# Shaping a nanobody against a DUF1801 protein

The target is a DUF1801 domain-containing protein from Chloroflexota: MSEAIKDFIESINQDWQAKVCRQLDQTIREAIPDVEARIQYKKPHYLKNGKYAAVYGTAKGWVSFTIFNATSLQPPSDRFEASENGDRITLKILENQDVDYAQLGQMLKEAAATIG

The starting binder is a nanobody (VHH): QVQLVESGGGLVQPGGSLRLSCAASGFTSSRFGISGMGWFRQAPGQGLEAVAAIDVGDDSTYYADSVKGRFTISRDNSKNTLYLQMNSLRAEDTAVYYCAANLSYIVLEEEFFDYWGQGTLVTVSS

Predicted complex (target, then binder):
């Protein structure tokens, strides 16, 4: 976990959101080992070869997680929403919802494989 | 379907003020509602420039350095209208201003904004 991401997560007021963000960070780094992390617009952004691979952030009642470069992916359930042109998939994570981090990791790996 | 309609543009003298509005409609559900809204502008002969953005989830705001301290982005309580208050206007602020929105968290890059208005012209001239 980079120092900037650690500082972001430590600033999170709600413990459940901090726990989710720690798991998202670990999942992204495991799926995309060469990923570069930075804080932009007060949110963690993850880039492979200078292109966005993932972003997440907190709102009052949820954590939003977006996978970029997702044109080849199919949303695995109605909890995921594809962007208008299909190049991003977003999951809105609510308190007390189970998150399948292994599934997210596979989605990230598949999407990032086409980032050259 | 999501629609964005800008208004409030016009001719103004240097040092003056304008308030732009963006009426947003057609959001599908609260689960997948708009996550970020912003203003972009395009001066004659130039590319799009990000001006300001607001995160719908926590209301945090972002400004281009060229407008910081002069412009203020905000939303009303209904969250159906986005505003841009433009003060201390300068000739270089002359542009077509576009309202834009996205479903992902704010990434202030034009390619990641899914919905766009048709634009409103702001002319700053004496």
């Amino acid at each position: 976990m980079s120092e900037a991401i650690k500082d972001f997560i430590e600033s999170i007021n709600q413990d459940w959101q901090a726990k989710v963000c720690r798991q998202l960070d670990q999942t992204i780094r495991e799926a995309i080992p060469d990923v570069e992390a930075r804080i932009q617009y007060k949110k963690p952004h993850y880039l492979k070869n200078g292109k966005y691979a993932a972003v997440y952030g907190t709102a009052k009642g949820w954590v939003s997680f977006t996978i970029f470069n997702a044109t080849s992916l199919q949303p695995p359930s109605d909890r995921f929403e594809a962007s208008e042109n299909g190049d991003r998939i977003t999951l809105k994570i609510l308190e007390n919802q189970d998150v399948d981090y292994a599934q997210l990791g596979q989605m990230l790996k598949e999407a990032a494989a086409t980032i050259g | 379907q999501v629609q964005l309609v800008e208004s409030g543009g016009g001719l103004v003298q240097p040092g003056g003020s304008l308030r732009l509005s963006c009426a947003a409609s057609g959001f599908t559900s609260s689960r997948f509602g708009i996550s970020g809204m912003g203003w972009f502008r395009q001066a004659p002969g130039q590319g799009l420039e990000a001006v300001a953005a607001i995160d719908v989830g926590d209301d945090s705001t972002y400004y281009a350095d060229s407008v910081k301290g002069r412009f203020t982005i905000s939303r009303d309580n209904s969250k159906n209208t986005l505003y841009l208050q433009m003060n201390s206007l300068r000739a270089e602020d002359t542009a077509v201003y576009y309202c834009a929105a996205n479903l992902s968290y704010i990434v202030l890059e034009e390619e990641f904004f899914d919905y766009w208005g048709q634009g409103t012209l702001v002319t700053v001239s004496s």

The site spans several strands and their adjoining loops. On it the target presents aromatic rings (Y41, Y52, F68), a patch of smaller residues (V55, G57, S64, T66), positive charges (K42, K43, R88, K92) and negative charges (E81, E84). Numbering is sequential along each chain and follows no antibody scheme.

Structures and binding outcomes here are all computed, and none is measured. Each design mutates the running best, which at first is the starting nanobody. Target residues are labelled as such, and all others are the binder's.

## CDR3 and the face of the sheet

We begin with I106→F/F112→Q in CDR3. I106 only grazes target H45, whereas F112 lies against target Y52, F68 and R88 and hydrogen-bonds to that arginine through its backbone. If these mutations are introduced, the predicted verdict for binding is impairment. The model cannot place the variant with confidence. Losing the ring at 112 is a plausible cause, though added bulk at 106 may contribute.

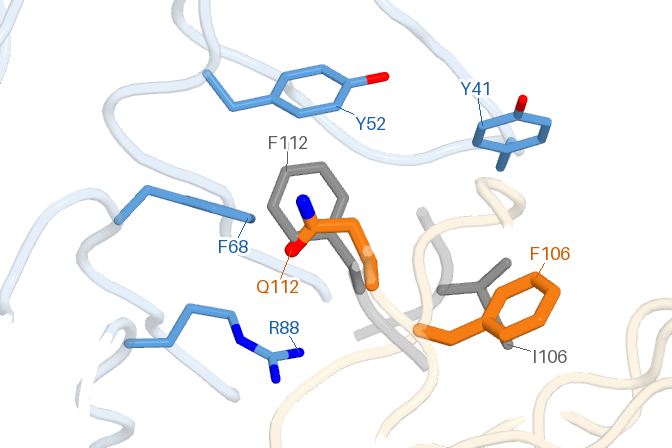
F112→Q and I106→F are shown with target Y41, Y52, F68 and R88, with old side chains gray, new ones orange and target residues blue. In every panel, a dashed line is a polar contact in that particular model; the discussion ignores those that don't recur across predictions.

In Y105→L/F112→Y, that same ring changes along with Y105, which rests on target K43, V55, G57 and S64. Set against the running best, the variant has superior predicted binding, and both mutations are carried forward. Y112 keeps the phenylalanine's contacts, L105 trades target G57 for target Y56, and R31 gains a salt bridge to target E81. Leucine may fit this patch better than a broad ring, but the two mutations are not tested apart.

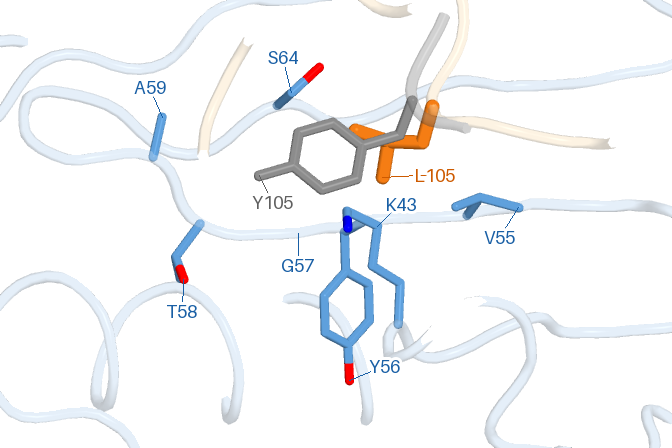
Y105→L is shown with target K43, V55, Y56, G57 and S64.

Next comes V107→P/E111→R. V107 touches target Y52, and E111 just brushes target R88. When binding is modelled, the result is a loss relative to the running best. P107 adds target F68, R111 stays at the margin, S60 meets target K42, and the R31 salt bridge disappears. Proline restricts the backbone and removes its amide hydrogen, which may disfavor the loop's bound shape.

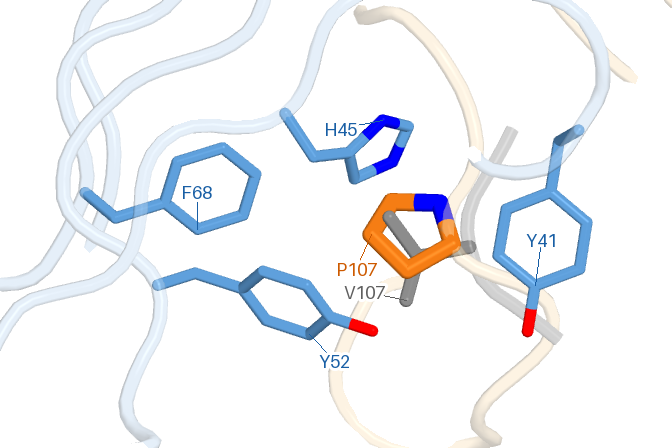
V107→P is shown with target Y41, H45, Y52 and F68.

## CDR1 alongside CDR3

R31→D/S35→N/V107→P pairs the proline with CDR1 mutations. R31 holds its salt bridge to target E81, S35 has no steady partner, and V107 touches target Y52. With these changes, the computed verdict is impaired binding. The backbones of D31 and S30 bond to target K92, and that of L108 to target Y41. N35 hardly reaches the surface, while P107 contacts target Y41, H45, Y52 and F68. A wider spread of contacts evidently need not make a better design.

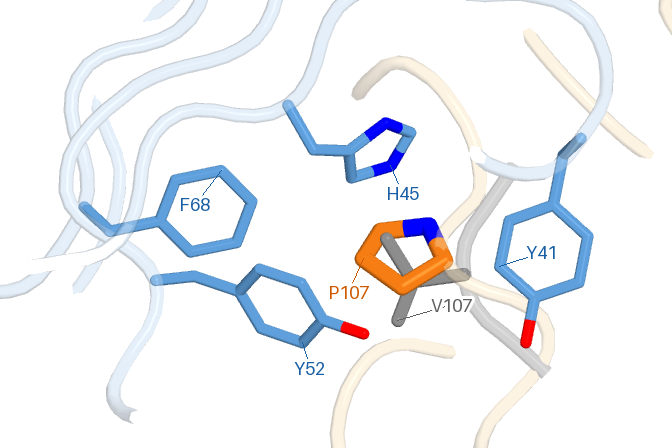
V107→P is drawn among target Y41, H45, Y52 and F68.

R31→E/V107→P again alters the residues touching target E81 and Y52, this time leaving S35 alone. Compared with the running best, its predicted binding is inferior. P107 meets target H45, Y52 and F68, and backbone hydrogen bonds link E31 to target K92 and L105 to target T66. Proline is the common suspect in these three designs, although an acid at 31 could also be repelled by target E81.

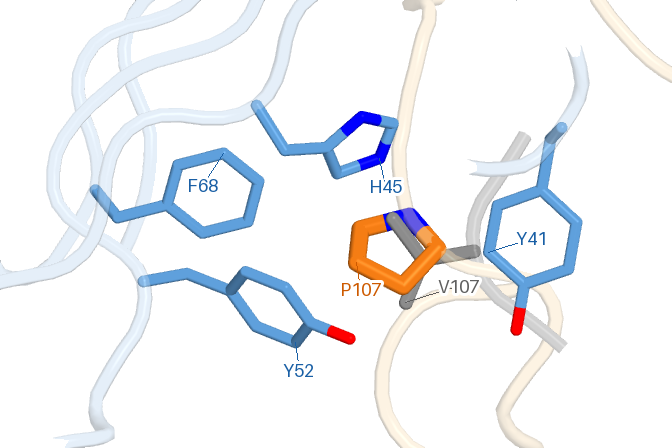
V107→P appears beside target Y41, H45, Y52 and F68.

## Around target T66, E81 and R88

Consider S104→Q/E111→R, where S104 sits against target T66 and E111 skims target R88. Here modelled binding is roughly at parity with the running best, which is retained. Q104 reaches target S83 and hydrogen-bonds to target T90, R111 remains peripheral, and V107 picks up target F68. The R31 salt bridge is lost, so either the new contacts offset it or it is worth little.

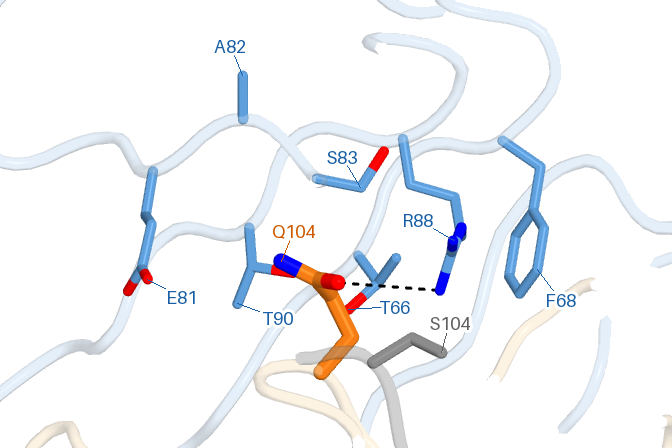
S104→Q is shown with target T66, S83, R88 and T90.

D58→Y/Y112→V changes a CDR2 aspartate paired with target K43 and the ring lying on target Y52, F68 and R88. If both mutations are made, the prediction is severely impaired binding. No reliable bound arrangement emerges, so new contacts cannot be read. Removing a salt bridge and aromatic packing together probably costs too much, though their shares are unknown.

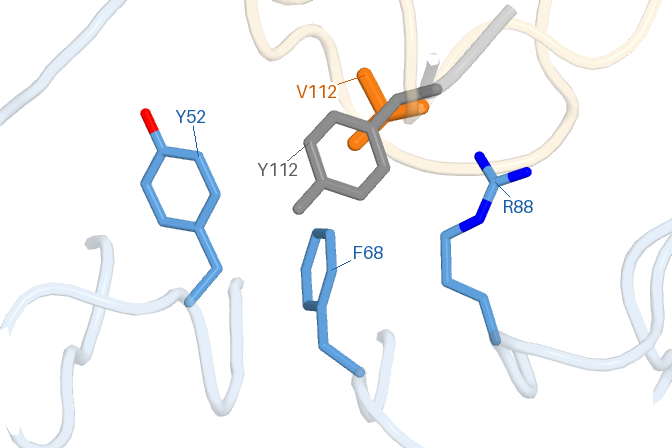
Y112→V is shown with target Y52, F68 and R88.

S104→A/Y112→K alters the same ring, together with the serine on target T66. Against the running best, its computed binding proves inferior. A104 still touches target T66, and R31 gains a hydrogen bond to the backbone of target D78. K112 keeps the backbone bond to target R88 but loses the ring's packing. Lysine is the likelier cause, since it offers no flat face and brings a positive charge close to an arginine.

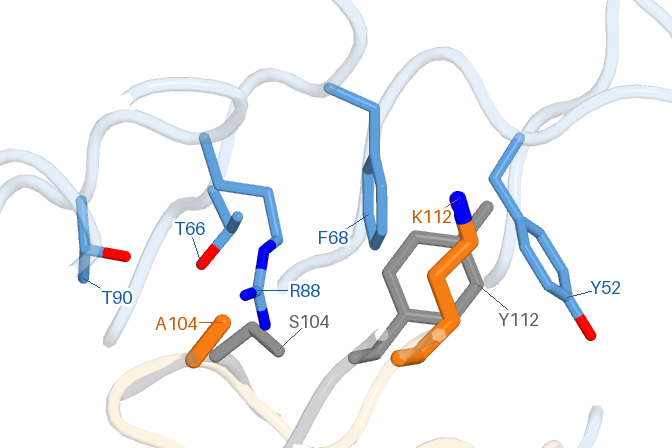
Y112→K and S104→A are shown with target Y52, T66, F68 and R88.

In R31→L/L103→T/E111→R, both R31 and L103 start against target E81, the former with a salt bridge, while E111 grazes target R88. The result for predicted binding is a gain over the running best, and all three mutations are kept. L31 bonds through its backbone to target K92, whereas T103 and R111 make only glancing contacts. Elsewhere V107 gains target F68, and the L108 backbone bonds to target Y41. The new side chains do not explain the gain directly; perhaps they let the loops settle differently.

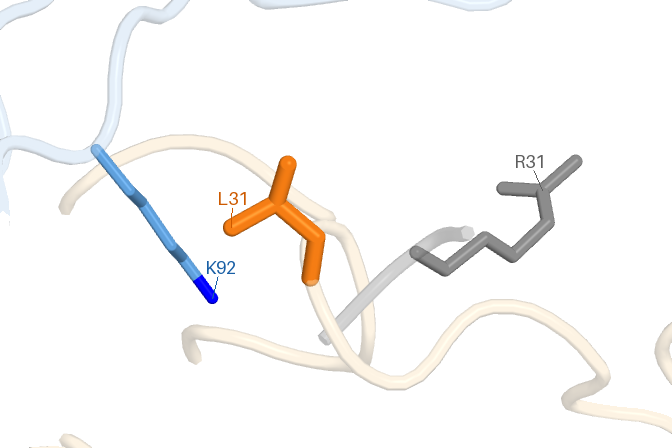
R31→L is shown with target K92, the old binder laid onto the new pose.

## The flanks at target E81 and Y41

F32→Y/S60→R involves both flanks. F32 in CDR1 lies along target R79, F80 and E81, and S60 in CDR2 brushes target K42 and K43. With this pair introduced, the expected verdict for binding is impairment. Y32 shifts to target E81 and K92, and R60 hydrogen-bonds to the backbone of target K42. Y62 gains a bond to target K43, but D58 loses its salt bridge there. Either the displaced ring or a positive charge beside the lysines could be responsible.

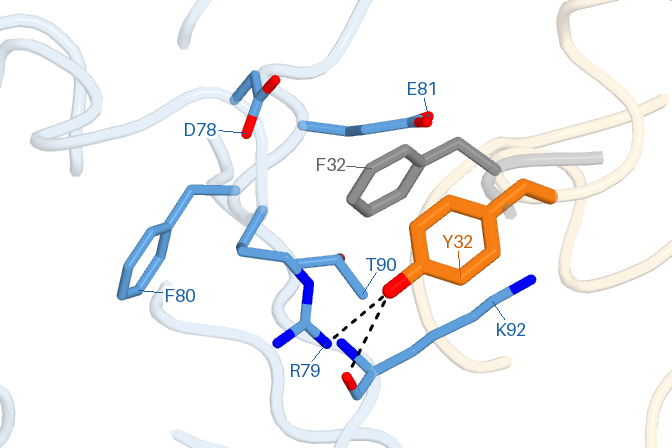
F32→Y is shown with target R79, F80, E81 and K92.

F32→T/L108→Y changes that phenylalanine along with L108, which leans on target Y41 and bonds to it through the backbone. Set beside the running best, the variant is inferior in predicted binding. T32 hydrogen-bonds to target E81 and touches target K92, but gives up target R79 and F80. Y108 stays on target Y41 without the backbone bond, and S104 leaves target T66. A small polar residue may be a poor substitute for the ring, though position 108 could matter too.

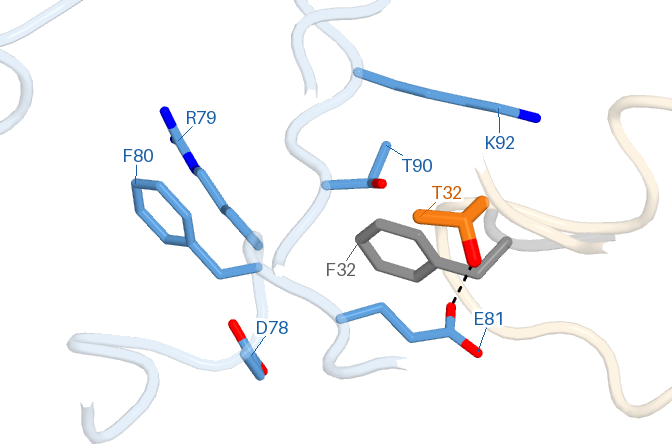
F32→T is shown with target R79, F80, E81 and K92.

Y62→F/V107→M changes two neighbors of target Y41, of which V107 also touches target Y52 and F68. Binding is computed to show a gain, and this design becomes the running best. F62 contacts target Y41 and K42. M107 keeps only target Y41, while I106 takes over target Y52 and F68, and E109 hydrogen-bonds to target Y41. This repacking seems to outweigh the loss of the S104 bond to target R88, the L108 backbone bond and the L105 contact with target S64.

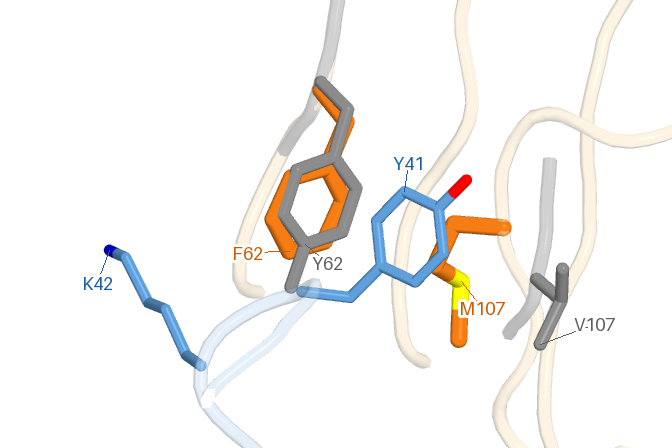
V107→M and Y62→F are shown with target Y41 and K42, the old binder laid onto the new pose.

## Target K43, R88 and their surroundings

In S60→W/L105→Y/D114→S, S60 starts at the fringe of target K42 and K43, and L105 covers target K43, V55, Y56 and G57. D114 touches target E84 and forms a salt bridge with target R88. If these mutations are introduced, binding is predicted to be greatly impaired. W60 meets target K42 and Y105 adds target S64, but S114 offers target R88 only a hydrogen bond, and E109 loses its bond to target Y41. The missing charge pair is a likely cost, possibly compounded by the bulkier rings.

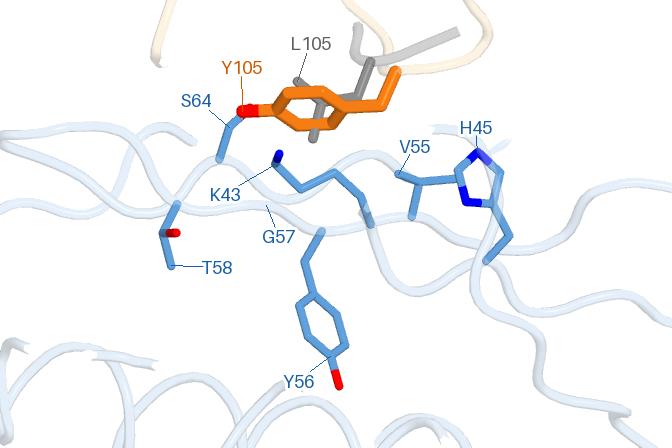
L105→Y is shown with target K43, V55, Y56, G57 and S64.

F62→Y/T103→L/L105→H changes the same leucine and restores two starting residues. F62 rests on target Y41 and K42, and T103 skims target T66, E81 and T90. Compared with the running best, modelled binding is inferior. Y62 bonds to the backbone of target Y41, and L103 sits against target E81 and T90. H105 loses target V55 and Y56, and D114 slips off target E84. The more polar histidine may cover the patch less well than leucine.

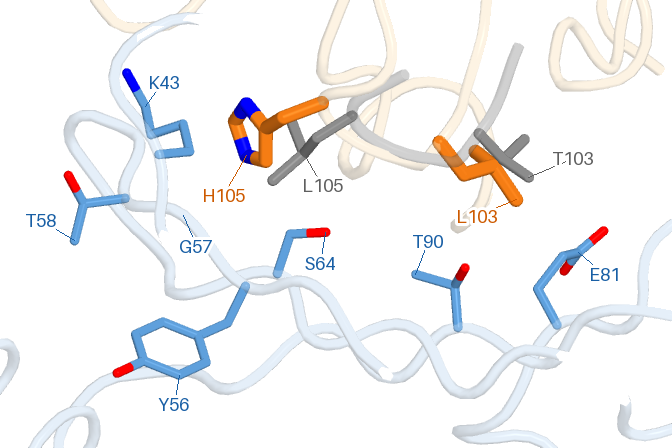
L105→H and T103→L are shown with target K43, Y56, G57, E81 and T90.

F62→Y/M107→Y/D114→N alters two residues on target Y41 and the aspartate paired with target R88. The result for predicted binding is a large loss relative to the running best. Both tyrosines touch target Y41, but N114 scarcely reaches target R88, and E109 loses its bond to target Y41 and its packing with target Y52. New hydrogen bonds from S104 and the L105 backbone apparently cannot compensate. The charge at 114 is again implicated, though not isolated.

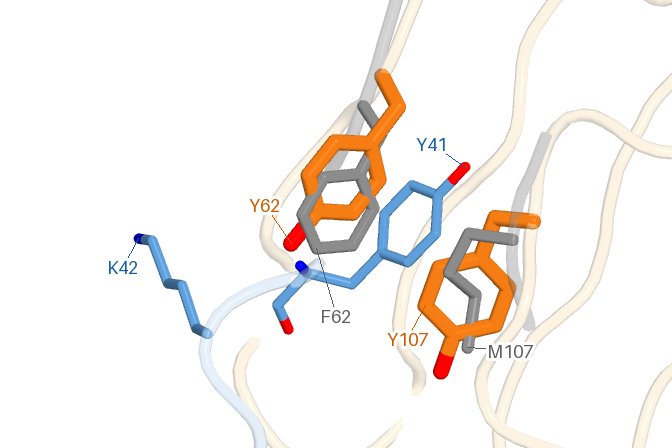
F62→Y and M107→Y are shown with target Y41 and K42.

In G33→S/Y112→F, G33 starts just within reach of target K92, and Y112 lies on target Y52, F68 and R88. With these mutations, the computed verdict for binding is essentially no change, and the running best stays. S33 hydrogen-bonds to target E81 as F32 leaves it. F112 preserves the packing without the backbone bond to target R88, which suggests that the ring matters more than its hydroxyl.

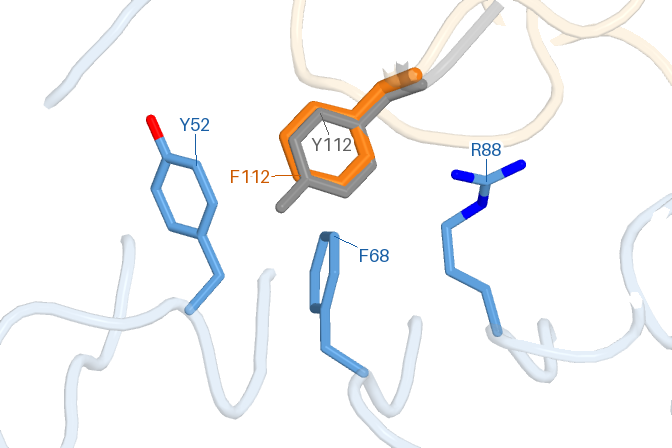
Y112→F is shown with target Y52, F68 and R88.

L31→W/D55→V replaces a leucine that grazes target K92 and a CDR2 aspartate salt-bridged to target K43. Set against the running best, its predicted binding is far inferior. W31 reaches target L94 and bonds through its backbone to target K92, but the binder's new V55 hardly meets target K43. L105 also loses target V55, and E109 its bond to target Y41. Removing the lysine's charged partner is a plausible cause, though tryptophan may also shift the pose.

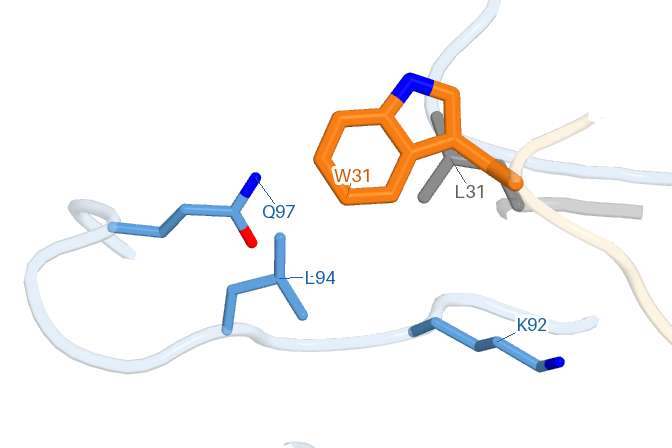
L31→W is shown with target K92, L94 and Q97.

## The interface as a whole

The overall best design carries R31→L/Y62→F/L103→T/Y105→L/V107→M/E111→R/F112→Y. Its modelled interface is confident, and its predicted binding is far better than that of the start.

Its sequence is: QVQLVESGGGLVQPGGSLRLSCAASGFTSSLFGISGMGWFRQAPGQGLEAVAAIDVGDDSTFYADSVKGRFTISRDNSKNTLYLQMNSLRAEDTAVYYCAANTSLIMLEERYFDYWGQGTLVTVSS

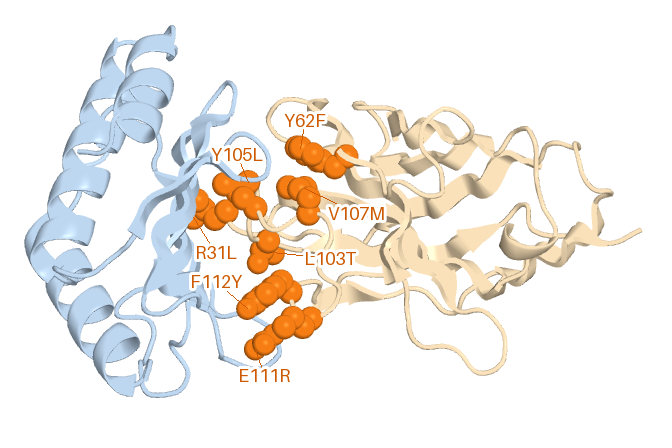
The whole final complex is shown with the target pale blue, the binder pale orange and side chains that differ from the start as orange spheres.

Because mutations always come in groups, preferences at single positions are inferences. The predictions favor a hydrophobic CDR3 across the sheet: leucine at 105 over target V55, Y56 and G57, and tyrosine or phenylalanine at 112, joined by I106, on target Y52 and F68. Around target Y41 they favor nonpolar F62, M107 and L108, with E109 supplying a hydrogen bond. On the other flank, F32 rests on target E81 and Y115 bonds to target E84.

They also favor acids facing the target's positive charges, with D55 and D58 at target K43 and D114 at target R88. Every design that removes one of these aspartates is predicted to bind far worse. The predictions therefore argue for keeping those charges and the phenylalanine at 32, and for avoiding proline at 107, rings at 105, bulky residues at 60 and non-aromatic residues at 112.